The target is an OsmC family protein from Geobacteraceae.

Target sequence: MKIDISFEGGQKVAASFPDGLQMLTDQPGADGAPGEAPTPFAYFLGSIGTCAGIYVLEFCKARQIPTDRVSLTQHIEFELDQQGKRRVSKVGLTINLPPEFPERYQKAIVKAAELCSVKKAIMHPPEFVVDYQVV

Starting binder sequence: SNVEERYRYYIRRLNRAIRRAKRKGDADKADGLEVARDFLQIAHRNGNAEDLFDKIQKVLELAADDSVDGFFEKRLDIFN

Backbone model:
Amino acid sequence: MKIDISFEGGQKVAASFPDGLQMLTDQPGADGAPGEAPTPFAYFLGSIGTCAGIYVLEFCKARQIPTDRVSLTQHIEFELDQQGKRRVSKVGLTINLPPEFPERYQKAIVKAAELCSVKKAIMHPPEFVVDYQVV
Amino acid sequence: SNVEERYRYYIRRLNRAIRRAKRKGDADKADGLEVARDFLQIAHRNGNAEDLFDKIQKVLELAADDSVDGFFEKRLDIFN
Repeated sequence: MKIDISFEGGQKVAASFPDGLQMLTDQPGADGAPGEAPTPFAYFLGSIGTCAGIYVLEFCKARQIPTDRVSLTQHIEFELDQQGKRRVSKVGLTINLPPEFPERYQKAIVKAAELCSVKKAIMHPPEFVVDYQVV
Repeated sequence: SNVEERYRYYIRRLNRAIRRAKRKGDADKADGLEVARDFLQIAHRNGNAEDLFDKIQKVLELAADDSVDGFFEKRLDIFN
């Protein structure tokens, strides 16, 4: 799979996917004001939550469980590494279930969320290679 | 591809096991097998079916053991 990266003006960077979908990133302003889009790192964190979310959604659909009162809350914890730099130390997900959610499926929906492919890529990181070419 | 062939193979085995459990009136086993099939189908739609093949094999082996009580709960432990 090939993803094209382009510069869209200011600090905006876009990713274009083979299906024609696009993702835009930005940076906060010098005064800390929000940019016009999430940062690349915010998208990384958000992708963990939405990946777990699609598994929860599809599980509910397969079991004919309404999702209008089902949600997820993602919690991010940071700690300092050995060099004093902040690193993500924990990613937690809580599935918020209404009282009418079948008790029989409470453990199963947690397992469905744990099937997330983004979590797998973090646990088994790919090789990272950077190079150049002159065109 | 090899992944698609293995996916179809395990779906067929799960469907047969579900039908057998329903014929025997074992609602606990049938429901547990249906949830396992849901996991495999969801993983397949998200490009992750291969991660589940060994776990689904263990679920099917547990289902074939007629001496097992509490199948629905015990098969969840396979996904830990």

All structures and binding outcomes here are computed predictions, and none has been checked by experiment.

If I42->N/N46->H/L76->V/N80->W is applied to the starting binder, predicted binding goes down. Beforehand, I42 lies against the target's Y55, E58 and F59, and N46 touches Y55 and hydrogen-bonds to E58. L76 rests on the target's K107 and A108, and N80 hydrogen-bonds to its K111. The mutant cannot be placed reliably, so its contacts are unknown. Putting a polar amide where isoleucine met aromatic rings is a plausible cost, but any of the mutations could contribute. The starting design remains the running best.

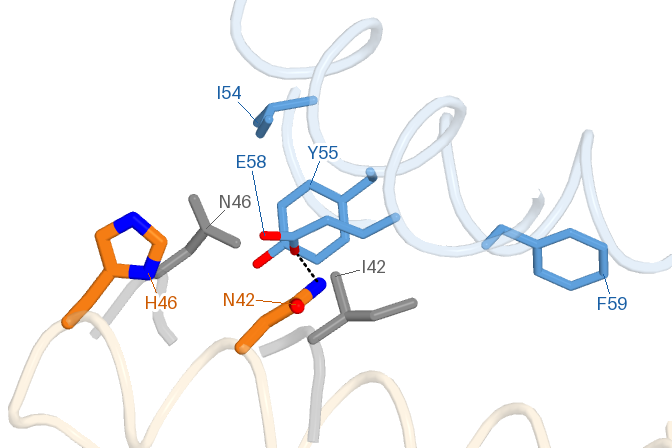
I42->N/N46->H beside target I54, Y55, E58 and F59, with old side chains gray, new ones orange and target residues blue. In every panel, a dashed line is a polar contact in that particular model; the text follows the consensus of the predictions, so the two can differ.

For the D31->Y variant, predicted affinity falls. The binder's D31, on helix 2, forms a salt bridge with target R104 and a hydrogen bond with target Y105. With tyrosine there is no trustworthy model of the complex, though losing the charge and adding a bulky ring probably suits this spot poorly. The mutation is dropped.

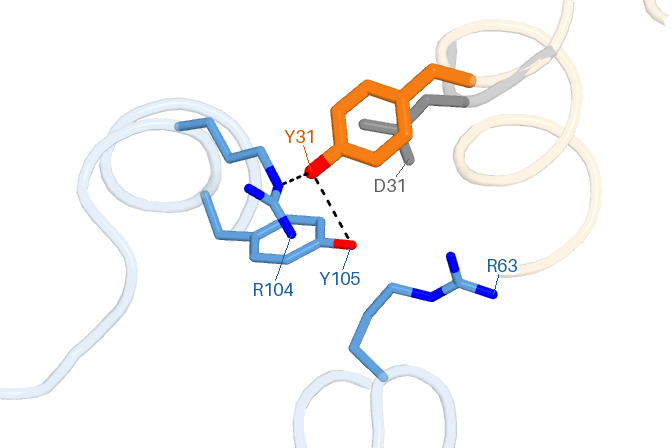
D31->Y with target R63, R104 and Y105.

With D31->E in place, the binder is predicted to outbind the running best. Glutamate does what aspartate did, leaning on target R104 and Y105 while keeping the salt bridge and the hydrogen bond. The contacts alone do not explain the gain; perhaps the extra methylene lets the carboxylate reach its partners more comfortably. E31 is carried forward.

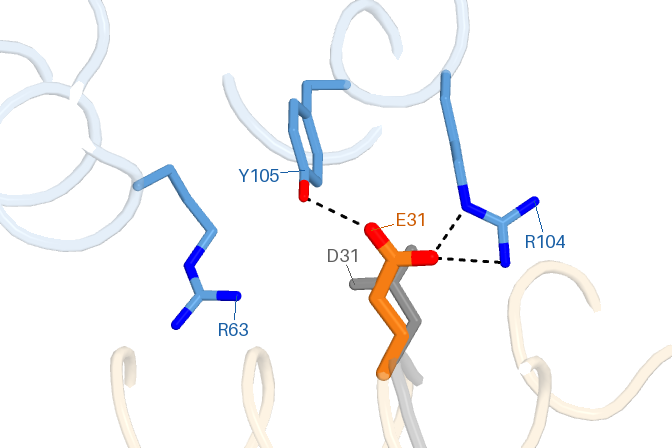
D31->E with target R63, R104 and Y105.

Should N46->H/F72->Y be made, recognition of the target is expected to improve. Histidine at 46 keeps the contact with target Y55 and the hydrogen bond to E58, and its broader ring also lies against I54 and E58. On binder helix 4, Y72 stays against target R104 and adds a hydrogen bond to its backbone, while giving up Y105. The binder's N48 loses its hydrogen bond to target S117. Either mutation could account for the net gain, and both are kept.

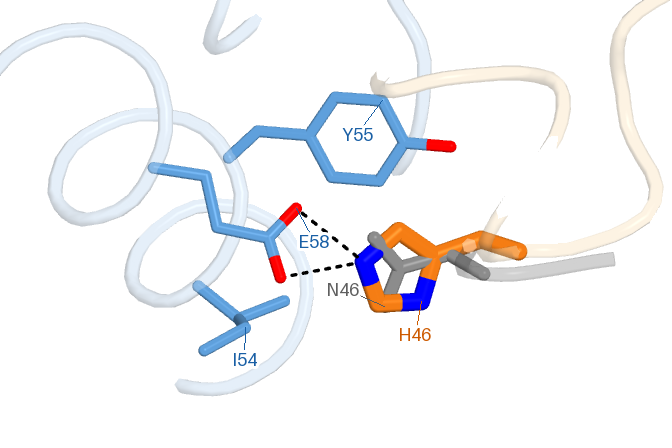
N46->H with target I54, Y55 and E58.

The computed effect of K22->R/F39->Y/A43->S/R75->M on binding is strongly favorable. The binder's F39 sits among target F59, A108, K111, A112 and L115. Tyrosine preserves all of this and adds a hydrogen bond to the backbone of A108, which could anchor the ring. S43 grazes target Y55 and L115, where alanine grazed only Y55, and positions 22 and 75 make no lasting contact before or after. Y39 is the most suggestive change, but it is not tested alone. All four mutations join the running best.

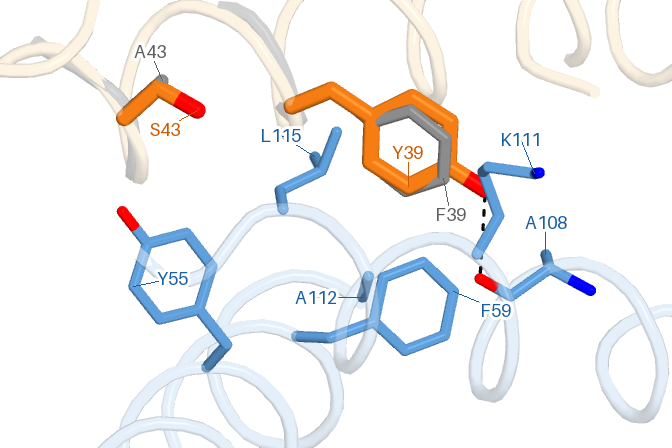
F39->Y/A43->S among target Y55, F59, A108, K111, A112 and L115.

If H46->N is applied, modelled binding goes down. Asparagine still touches target Y55 and hydrogen-bonds to E58, but it no longer lies against I54 and E58. This reversion isolates position 46, and suggests that histidine's advantage is the surface its ring covers, since both residues supply the hydrogen bond. H46 stays.

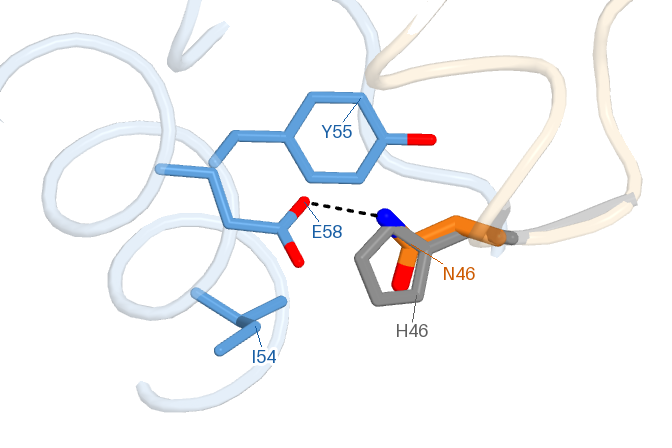
H46->N with target I54, Y55 and E58.

For the Y39->Q/N48->Y variant, predicted affinity falls sharply. In the running best, Y39 nestles between target F59 and the helix bearing A108 and L115, while the binder's N48 hydrogen-bonds to target Y55 and touches S117. The variant has no dependable docked arrangement. A flexible, polar glutamine is probably a poor substitute for a ring in such nonpolar surroundings, although the larger residue at 48 may also hurt. Neither is kept.

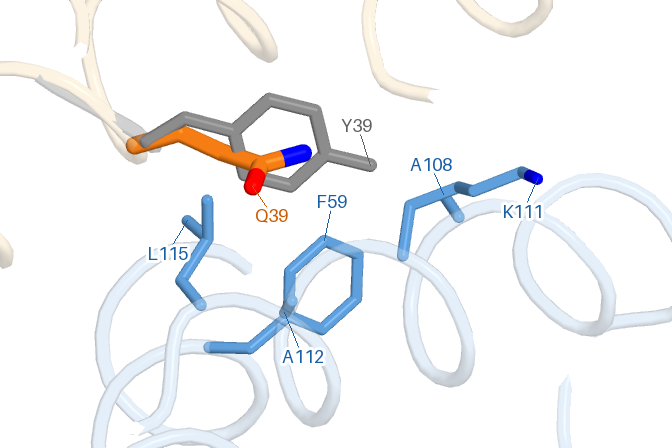
Y39->Q among target F59, A108, K111, A112 and L115.

With S43->W/E73->D in place, the binder is predicted to underperform the running best by a wide margin. Tryptophan presses on target Y55 and L115, which serine only brushed, but the binder's N48 and L52 lose their respective contacts with target S117 and L115. The indole may be wedging binder helix 3 away. Meanwhile, the shorter acid at 73 loses the salt bridge to target K107. Both are credible costs, and both mutations are discarded.

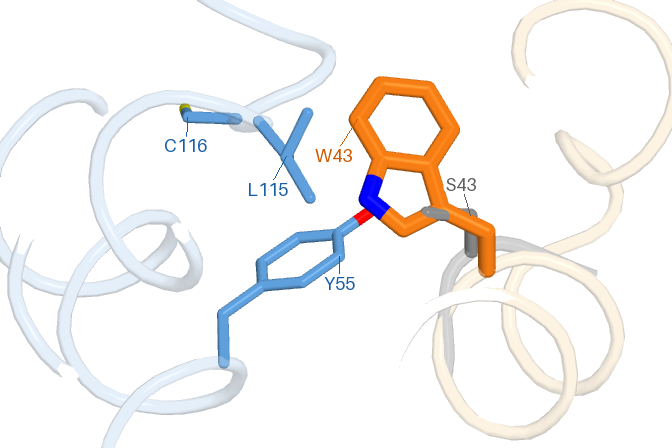
S43->W with target Y55, L115 and C116.

Should Y72->N/L76->K be made, modelled recognition deteriorates severely. Neither new side chain holds on to the target, so Y72's interactions with target R104 and L76's with A108 disappear. The binder's E73 also loses its salt bridge to target K107, and E31 no longer lies against R104. Binder V35 gains contact with target Y105, but binder R37 approaches the like-charged target R63. Helix 4 seems to lose its grip, and the running best is unchanged.

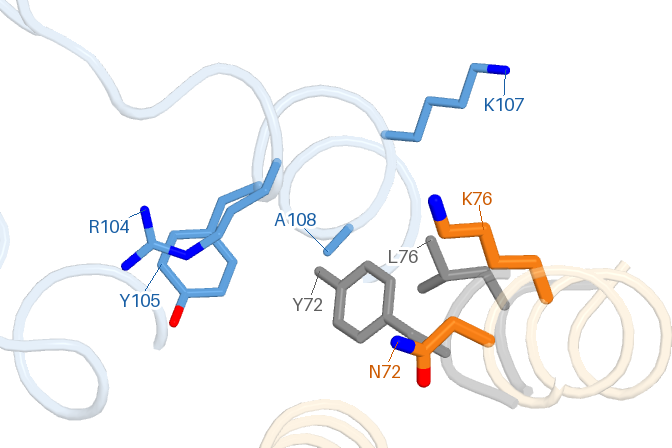
Y72->N/L76->K with target R104, Y105, K107 and A108.

The predicted effect of I42->V is unfavorable. Valine still meets target Y55 and E58 but, one carbon smaller, fails to reach F59. The binder's R37 again comes close to target R63. Being hydrophobic is apparently not enough at 42 without the length to span the patch, so isoleucine is retained.

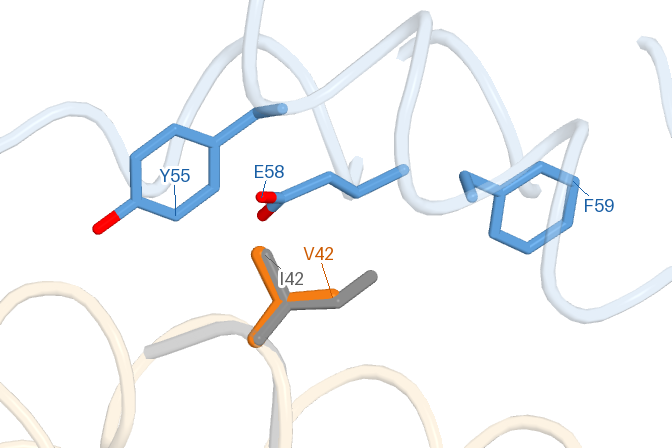
I42->V with target Y55, E58 and F59.

If E31->D/S43->A/H46->N/N80->Q is applied, computed binding goes down steeply. D31 keeps its salt bridge to target R104 and adds one to R63, yet no longer rests against R104. N46 retains only target Y55, A43 loses the faint touch on L115, and position 80 merely skims K111 either way. The binder's D38 also leaves target A62. The loss agrees with the single mutations favoring E31 and H46, though the shares of 43 and 80 cannot be separated. None of these is adopted.

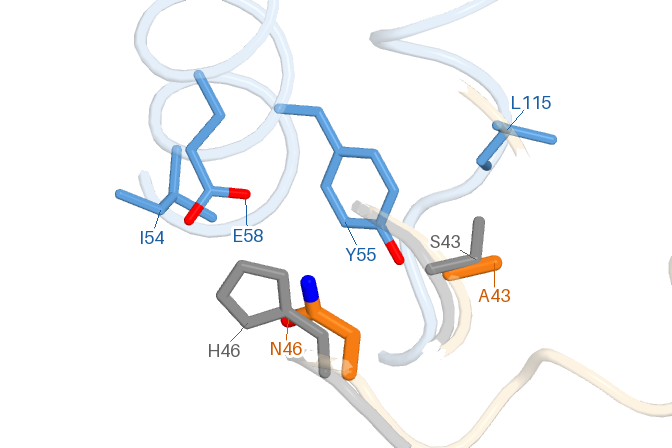
H46->N/S43->A with target I54, Y55, E58 and L115.

For the R22->K/D69->E variant, predicted affinity stays about level. Position 22 on binder helix 1 and position 69 in a loop make no persistent contact with the target in either form, and both swaps conserve charge. This suggests that R22 contributed little to the gain it arrived with. The running best keeps R22 and D69.

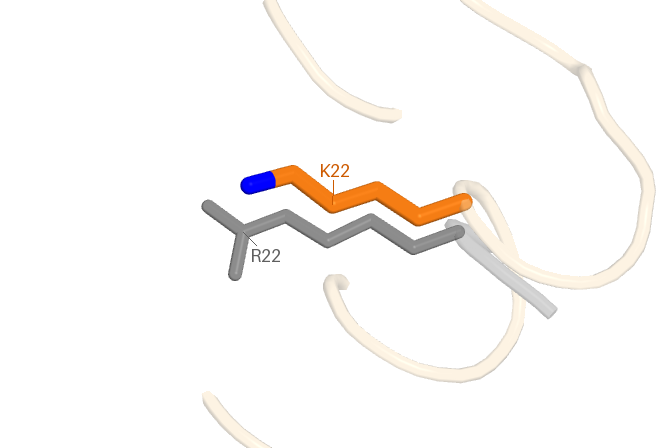
R22->K, with no target residue near enough to be drawn.

With L76->A in place, the binder is expected to fall far short of the running best. Leucine rests on target A108, and alanine cannot bridge that gap. The salt bridge from binder E73 to target K107 goes too, and new contacts from binder R45 to target E58 and binder Y72 to target Y105 do not compensate. So large a loss from one mutation suggests that L76 helps seat helix 4 as a whole. Leucine stays.

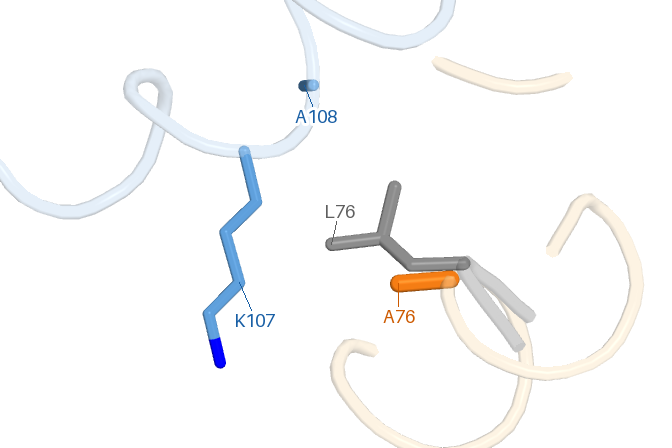
L76->A with target K107 and A108.

Should D28->Y/D38->L be made, recognition is predicted to deteriorate. D28 pairs with target R104, whereas tyrosine finds no stable partner. L38 lies against target F59, A62 and R63, covering more surface than aspartate but forfeiting its salt bridge to R63. The binder's R45 and L76 also gain contact with target E58 and K107, respectively. The added packing apparently does not repay the lost charge pairing, and both aspartates remain.

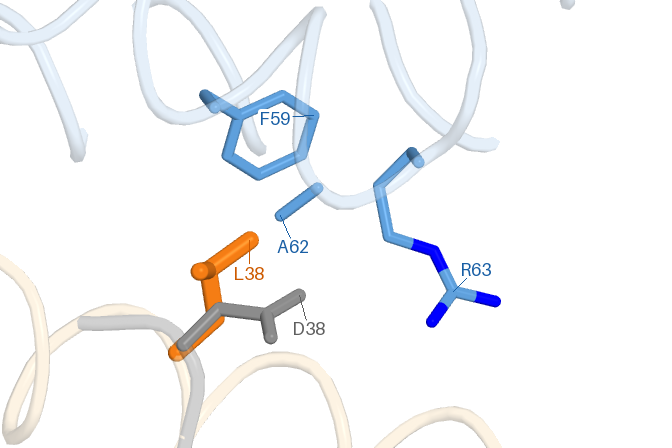
D38->L with target F59, A62 and R63.

The modelled effect of R45->H/Y72->D is strongly unfavorable. At 45, a salt bridge to target E58 becomes a hydrogen bond. D72 gains a salt bridge to target R104 but gives up tyrosine's ring contact and backbone hydrogen bond. In addition, binder E31 lets go of target Y105, and binder E73 of target K107. A complementary charge may be no replacement for the ring at 72, though H45 could share the blame. The pair is rejected.

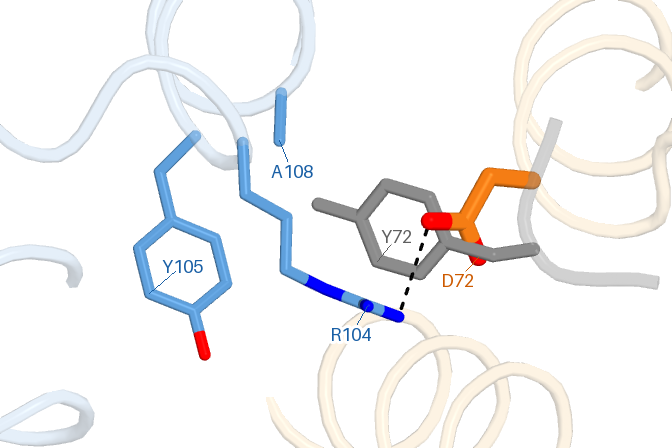
Y72->D with target R104, Y105 and A108.

If I42->T is applied, predicted binding goes down. Like valine, threonine keeps target Y55 and E58 and loses F59. Since a polar and a nonpolar residue of similar size lose the same contact, insufficient reach is the simplest shared explanation. I42 is again retained.

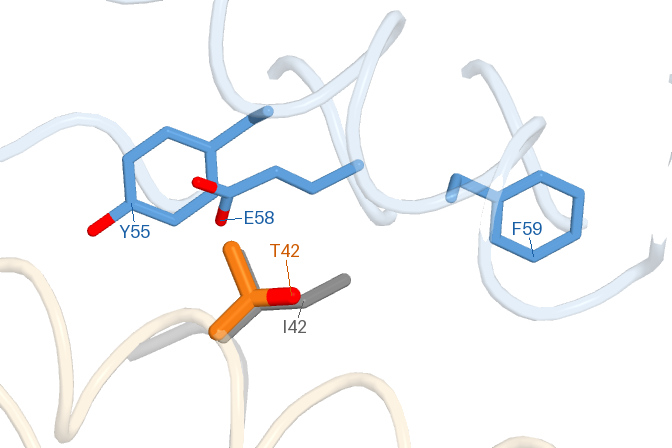
I42->T with target Y55, E58 and F59.

For the I42->S/H46->M/N48->Y/D51->W variant, computed affinity falls far below that of the running best. S42 touches target Y55 and hydrogen-bonds to E58 but misses F59, while M46 keeps target I54 and Y55 and loses E58. Y48 gives up the hydrogen bond to target Y55, and W51 lies against target K120 and H124 without aspartate's salt bridge to K120. Farther off, the binder's D38, Y39 and Y72 lose their packing against target A62, A108 and R104, respectively. The disruption is too widespread to assign to one mutation, and none is kept.

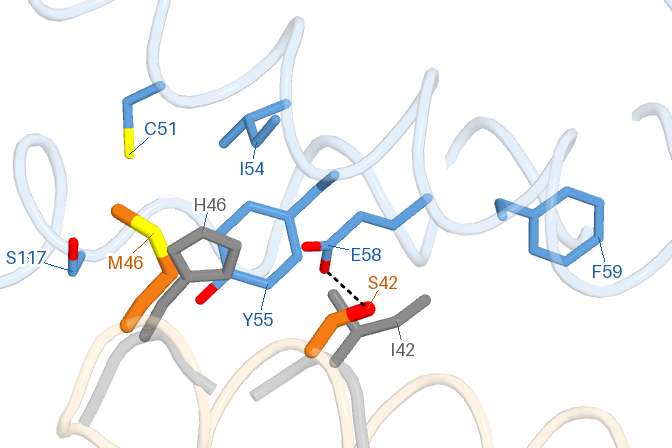
H46->M/I42->S with target C51, I54, Y55, E58, F59 and S117.

The best design overall carries K22->R/D31->E/F39->Y/A43->S/N46->H/F72->Y/R75->M. Its interface is modelled with confidence, and it is predicted to bind far better than the starting binder.

Final binder sequence: SNVEERYRYYIRRLNRAIRRARRKGDADKAEGLEVARDYLQISHRHGNAEDLFDKIQKVLELAADDSVDGFYEKMLDIFN

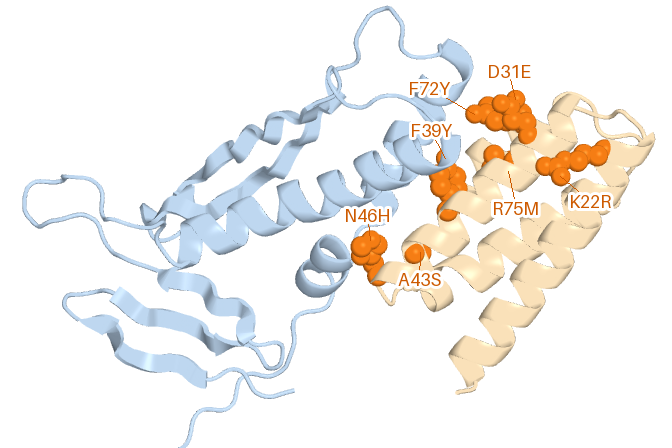
The whole final complex, with the target pale blue, the binder pale orange and the side chains that differ from the start as orange spheres.

Against this target, the predictions favor a binder whose helix 2 supplies a closely fitted core. That means tyrosine at 39, lying among target F59, A108, K111, A112 and L115 with a backbone hydrogen bond; isoleucine at 42, long enough to reach F59; and histidine at 46, covering I54 and Y55 while bonding to E58. On helix 4 they favor leucine at 76 against target A108 and an aromatic ring at 72 against R104. Single mutations support I42, H46 and L76, whereas the case for the tyrosines rests on combined changes.

Around that core, the predictions favor complementary charges. Glutamate does better than aspartate or tyrosine at binder position 31, facing target R104 and Y105. The best design also keeps acids at 28 for target R104, at 34 and 38 for R63, at 51 for K120 and at 73 for K107, along with arginine at 45 for E58, though none of these is tested alone. The changes to avoid are shortening 42 or 76 and, less certainly, removing the rings at 39 or 72, putting bulky residues at 43 or 48, or trading the acids for hydrophobic side chains.